# Mutations in a minibinder against an ArsR family regulator

The target was a bacterial ArsR family transcriptional regulator.

Target sequence: MILDTVDLPAEDPMTAAACLFHGFSDRSRLVILQHLLLGEHRVVELTDHLGLAQSTVSKHLACLRDCGLVTSRPQGRASIFSVTHPEATAQLLSAAETLLDLTGFAVTLCPNHGMSTHE

Starting binder: SEYLDAMEKFAEAFVNLMKAIRPDFTLEDLLELVDEADAAKSDPSSPYAKGYEGFGGPLLKLMKKWKDEKENQ

The two are predicted to dock like this:
Amino acid sequence: MILDTVDLPAEDPMTAAACLFHGFSDRSRLVILQHLLLGEHRVVELTDHLGLAQSTVSKHLACLRDCGLVTSRPQGRASIFSVTHPEATAQLLSAAETLLDLTGFAVTLCPNHGMSTHE
Amino acid sequence: SEYLDAMEKFAEAFVNLMKAIRPDFTLEDLLELVDEADAAKSDPSSPYAKGYEGFGGPLLKLMKKWKDEKENQ
């Protein structure tokens, strides 16, 4: 399930799109996603890079995972997170950055600016 | 035209990512999202209200304007 409610069908395209858009609506989640586009990370590495509490980073990762943007796998007693669709995700962030810049919202969303440098 | 190109690239990238996650997603679904979010922009209880926070608000407004211009031509 992409959303936390049990009443929404998992295959409803509108619910999936709203969840994806919700995943991008938080600045901390965007920064986490940007770091994951540069390579997979453990939670502790993201907290070190971002200066955020571990519980806050874990909540954002859960949201991103529920939206289908990131996935995790075990490594010992830790979990390693990575972007599920890194090329498509980077392209969306780059396109959003270009569009927002044209309207006076100069932001940097894609860390590679059109080319993924993963690992 | 620079603006139109940027709008079309964003819509294409959104649909492409959504198709990677949910293969049955289409451009029409994105356009319906834009309409539903616009209709709900004044309703804080709407599930779309959080989409207007952060960077989502400007993007949704631009998409709605772009969609309306295409439909009125």

All structures and effects on binding described here were computed rather than measured.

1. Ile21Lys in the binder would probably weaken binding relative to the starting design, the first parent. Ile21, on helix 1, rested against Gly68 in a target loop, whereas lysine found no steady partner. The hydrogen bond from the binder's Ala20 backbone to target His85 also disappeared, and new contacts elsewhere apparently did not compensate. The parent was kept.

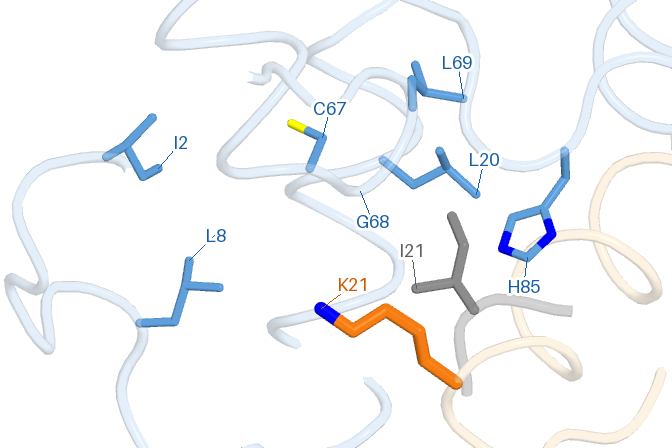
Ile21Lys near target Leu20, Gly68 and His85, with the old side chain gray, the new one orange and target residues blue. Here and below, any dashes link polar atoms that lie close in one sampled model; the text counts only contacts that most of the models share.

2. Phe10Lys produced much weaker predicted binding and was dropped. Phe10, on helix 1, lay against target Leu92, Ala95, Ala96 and Leu99, while the mutant could not be placed on the target with confidence. Burying a charge against this nonpolar helix face was probably too costly.

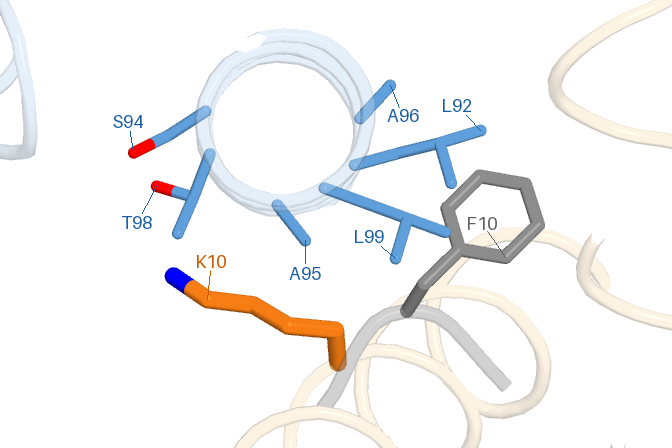
Phe10Lys, overlaid on the parent's pose, with target Leu92, Ala95, Ala96 and Leu99.

3. The Ala6Ile mutant was predicted to bind about as well as the parent. The larger helix 1 side chain kept target Leu99 and reached Thr98 and Leu102, while binder Glu2 lost its contact with Leu102. The added packing brought no clear benefit, and Ala6 stayed.

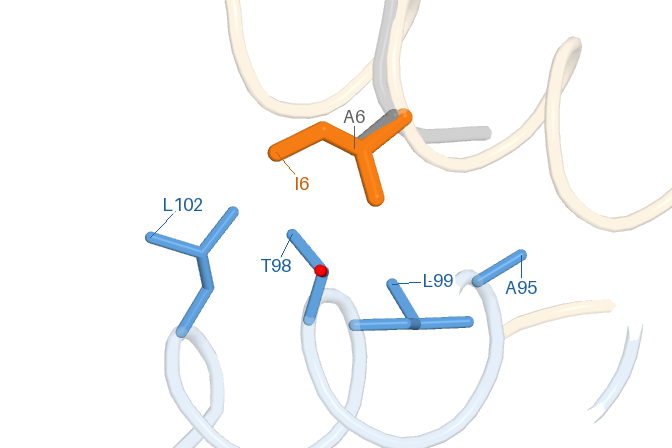
Ala6Ile with target Thr98, Leu99 and Leu102.

4. As for Glu32Tyr, modelled binding was much like the parent's. Both side chains reached from helix 2 to target Met14, so the aromatic ring found no additional partner. The mutation was not carried forward.

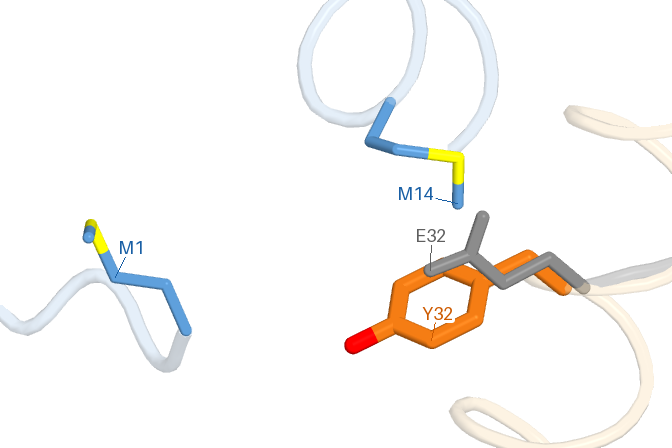
Glu32Tyr with target Met1 and Met14.

5. With Lys9Trp, binding would probably be left about the same. Lys9, on helix 1, only grazed target Ala95, whereas tryptophan lay across Ser94, Ala95 and Thr98. Covering more surface at what seemed to be the rim of the interface added little, and Lys9 was retained.

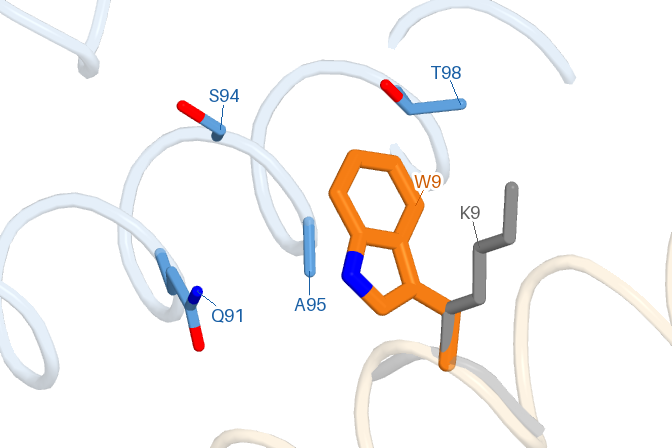
Lys9Trp with target Ser94, Ala95 and Thr98.

6. Phe10Leu gave weaker computed binding. Leucine still touched target Ala95 and Ala96 but no longer reached Leu92 or Leu99. The penalty was smaller than with lysine, suggesting that this position needed both nonpolar character and the breadth of the ring. Phe10 stayed.

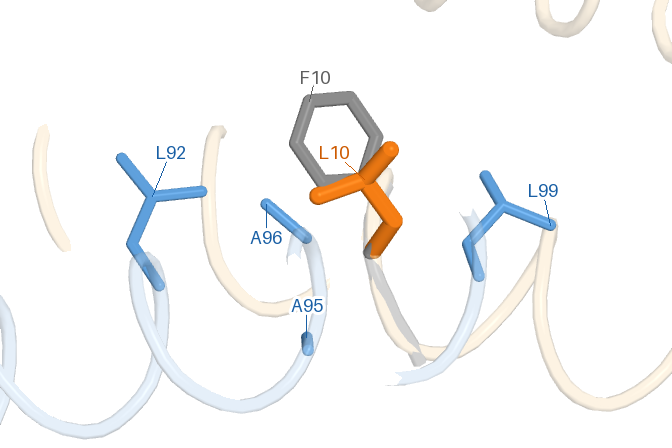
Phe10Leu with target Leu92, Ala95, Ala96 and Leu99.

7. The Leu59Gln mutant was expected to bind about the same as the parent and was not adopted. Glutamine, on helix 4, preserved the contact with target Leu100, perhaps through the nonpolar stem of its side chain. Elsewhere, target Phe21 exchanged binder Leu60 for Phe55, and the hydrogen bond to target His85 was lost.

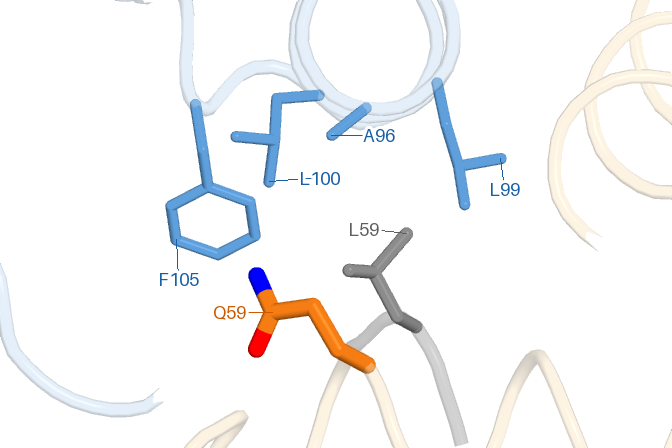
Leu59Gln with target Ala96, Leu99, Leu100 and Phe105.

8. For Phe25Glu, the prediction was far looser binding. Phe25, in the loop after helix 1, sat against target Pro13 and Ala17, and no reliable bound arrangement emerged for the mutant. A carboxylate was probably a poor substitute for a ring on this small nonpolar patch. The parent was kept.

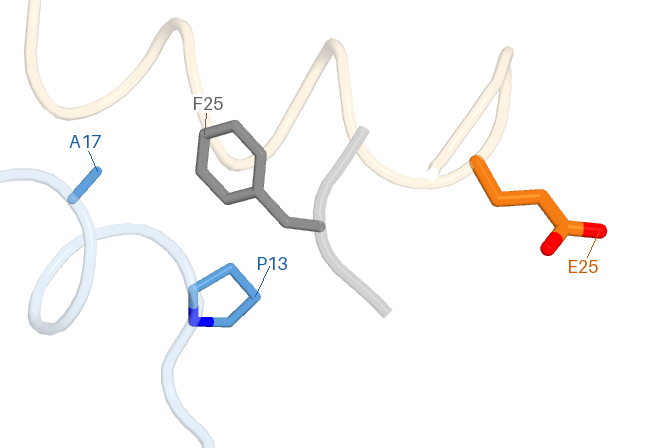
Phe25Glu, overlaid on the parent's pose, with target Pro13 and Ala17.

9. Ala13Leu would probably make little difference to binding. Leucine, on helix 1, kept alanine's contact with target Leu92 and added Gln91, while binder Tyr48 picked up target Met14. There appeared to be room for a larger residue but no reward for it, so Ala13 remained.

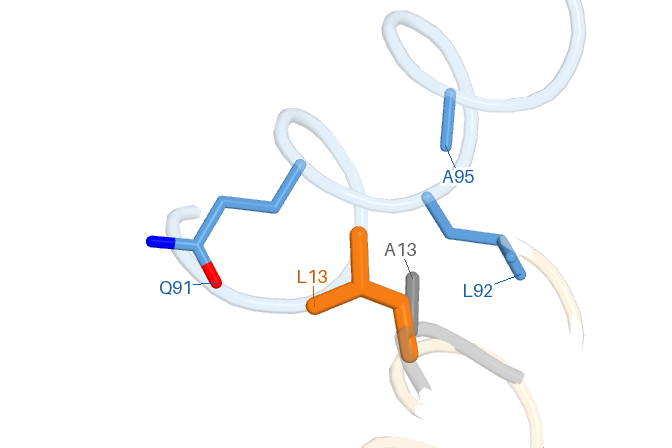
Ala13Leu with target Gln91, Leu92 and Ala95.

10. Phe55Ile produced tighter predicted binding. Phe55, on helix 4, had touched target Leu30, Leu100, Val107 and Leu109. Isoleucine gave up the last two but settled against target Ser25, with a hydrogen bond between their backbones. Binder Phe10 and Phe14 also gained target Phe21 and Phe24, respectively. The smaller, branched side chain may have let the binder seat more comfortably. This mutant became the parent.

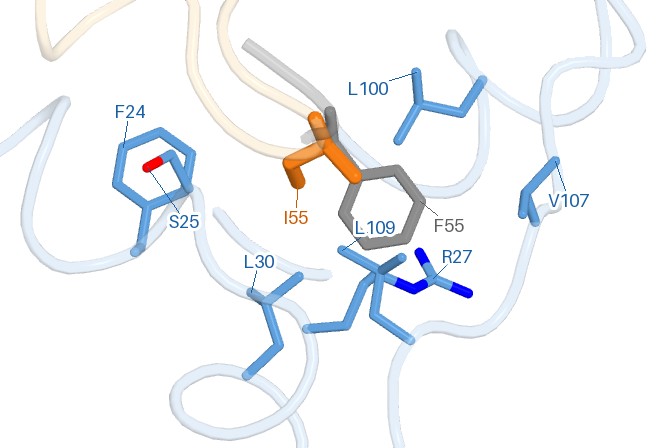
Phe55Ile with target Ser25, Leu30, Leu100, Val107 and Leu109.

11. The Arg22Phe mutant was modelled as binding about as well as the new parent. Arg22, in the loop after helix 1, touched target Pro13, while phenylalanine met Ala10 and Ala16 instead. Target Met14 gained binder Leu33 but lost Glu36 and Tyr48. These exchanges seemed to cancel, and Arg22 was retained.

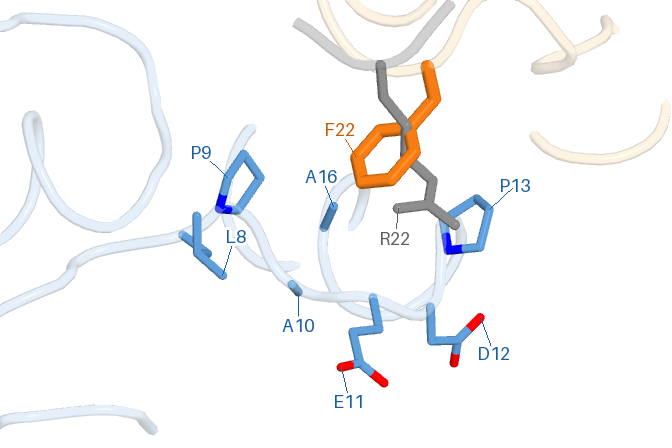
Arg22Phe with target Ala10, Pro13 and Ala16.

12. As for Gly51Ala, the binder was predicted to hold the target more tightly. Gly51, on helix 3, only brushed target Phe21. Alanine nestled against target Ala18, and binder Leu33 gained a contact with Phe21. The methyl group probably filled a small gap, and may also have steadied the helix, since alanine favors helices more than glycine does. The mutation joined Phe55Ile in the parent.

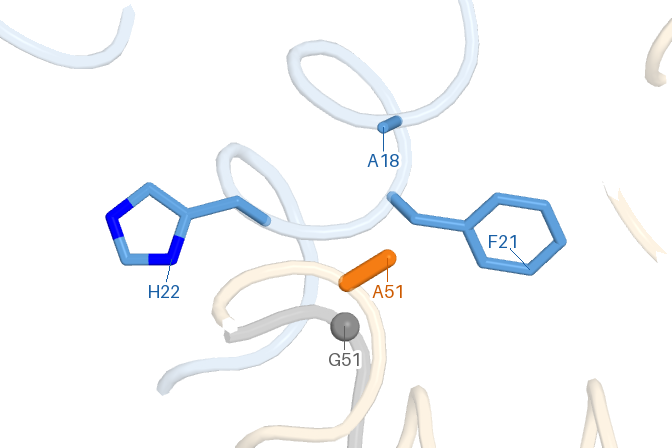
Gly51Ala with target Ala18, Phe21 and His22.

13. Arg22Phe, made again with Ala51 present, would probably compromise binding. The ring traded target Pro13 for Pro9, Ala10 and Ala16, and binder Met63 gained target Phe21. The contacts did not explain why a previously neutral mutation was now unfavorable, although the result suggested that its effect depended on the parent. It was dropped.

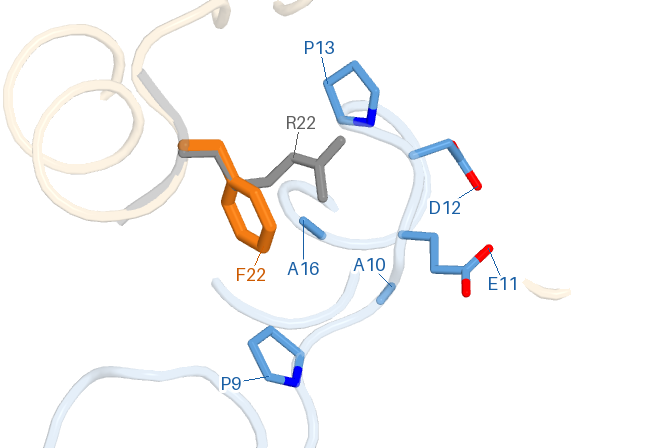
Arg22Phe with target Pro9, Ala10, Pro13 and Ala16.

14. Gly56Ala led to weaker computed binding. Gly56, on helix 4, lightly touched target Phe21 and Ser25, whereas alanine pressed against Phe21. The methyl group may have crowded a close approach beside binder Ile55, or the backbone may have preferred glycine, but the contacts did not settle this. Gly56 stayed.

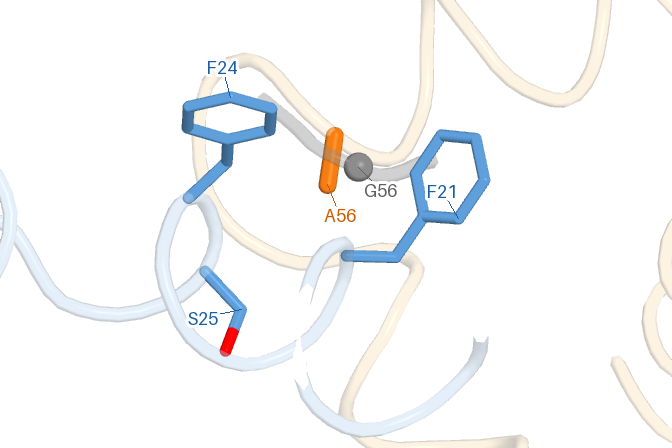
Gly56Ala with target Phe21, Phe24 and Ser25.

15. The Ile55Phe mutant, which restored the starting residue, was predicted to bind worse than the parent. The ring kept target Phe24, Ser25 and Leu100 and added Asp26, Leu30 and Val107. The backbone hydrogen bond to Ser25 survived, so that bond alone could not explain isoleucine's advantage. Binder Glu36 and Leu62 lost target Met14 and Leu99, respectively, hinting that the bulkier residue disturbed the fit elsewhere. Ile55 was retained.

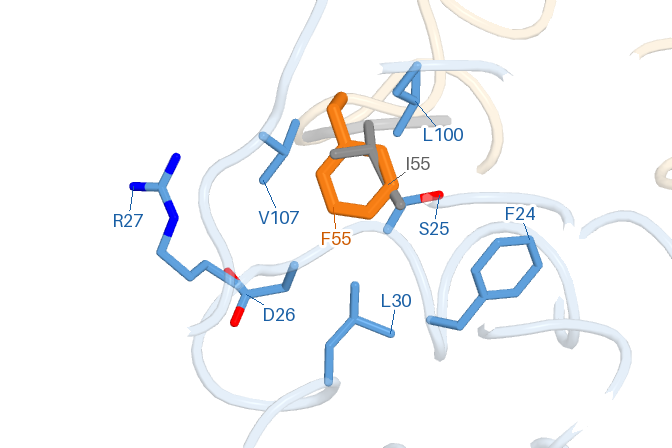
Ile55Phe with target Phe24, Ser25, Asp26, Leu30, Leu100 and Val107.

16. For Glu36Ile, modelled binding was far looser. Both residues touched target Met14 from helix 2. Despite some gains elsewhere, binder Phe14, Leu33 and Lys50 lost target Phe24, Ala18 and His22, respectively. This suggested a wider shift at the interface, though it did not clearly account for so large a penalty. The parent was kept.

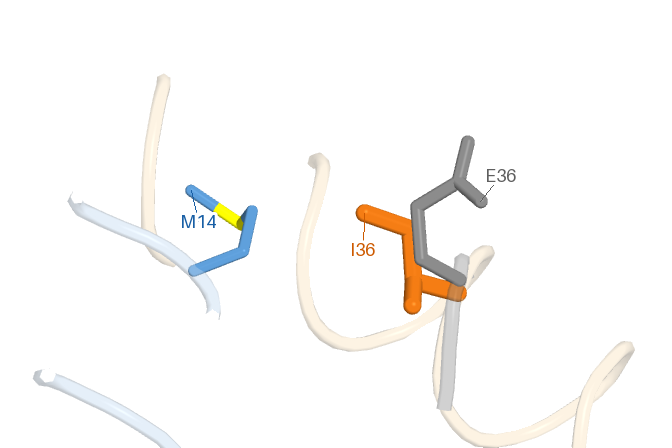
Glu36Ile with target Met14.

The best design overall was Phe55Ile/Gly51Ala. It was predicted to bind far better than the starting design, and its interface was modelled with confidence.

Final binder: SEYLDAMEKFAEAFVNLMKAIRPDFTLEDLLELVDEADAAKSDPSSPYAKAYEGIGGPLLKLMKKWKDEKENQ

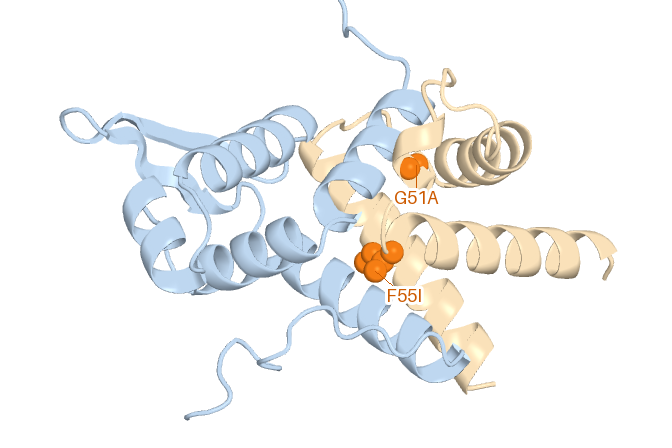
The final complex, with the target pale blue, the binder pale orange and the side chains of binder Ala51 and Ile55 as orange spheres.

The predictions favored a largely nonpolar binder face fitted closely to the target's helices. On helix 1, they favored an aromatic Phe10 spanning target Leu92 to Leu99, and a nonpolar Ile21 against target Gly68. Binder Phe14, Leu17 and Met18 extended this face around target Leu20, although they were never mutated. In the following loop, Phe25 supplied a nonpolar ring for target Pro13 and Ala17.

Elsewhere, the predictions favored particular sizes: alanine at binder position 51 against target Ala18, isoleucine rather than phenylalanine at 55 beside target Ser25 and Leu100, and glycine at 56. They also favored keeping binder Glu36 and, in the final background, Arg22 over the nonpolar replacements tried.

The changes to avoid were charges at binder positions 10, 21 and 25, a smaller side chain at 10, and added bulk at 55 or 56. Larger residues at positions 6, 9, 13 and 32 were tolerated without any predicted gain in binding, so fit appeared to matter more than extra contact.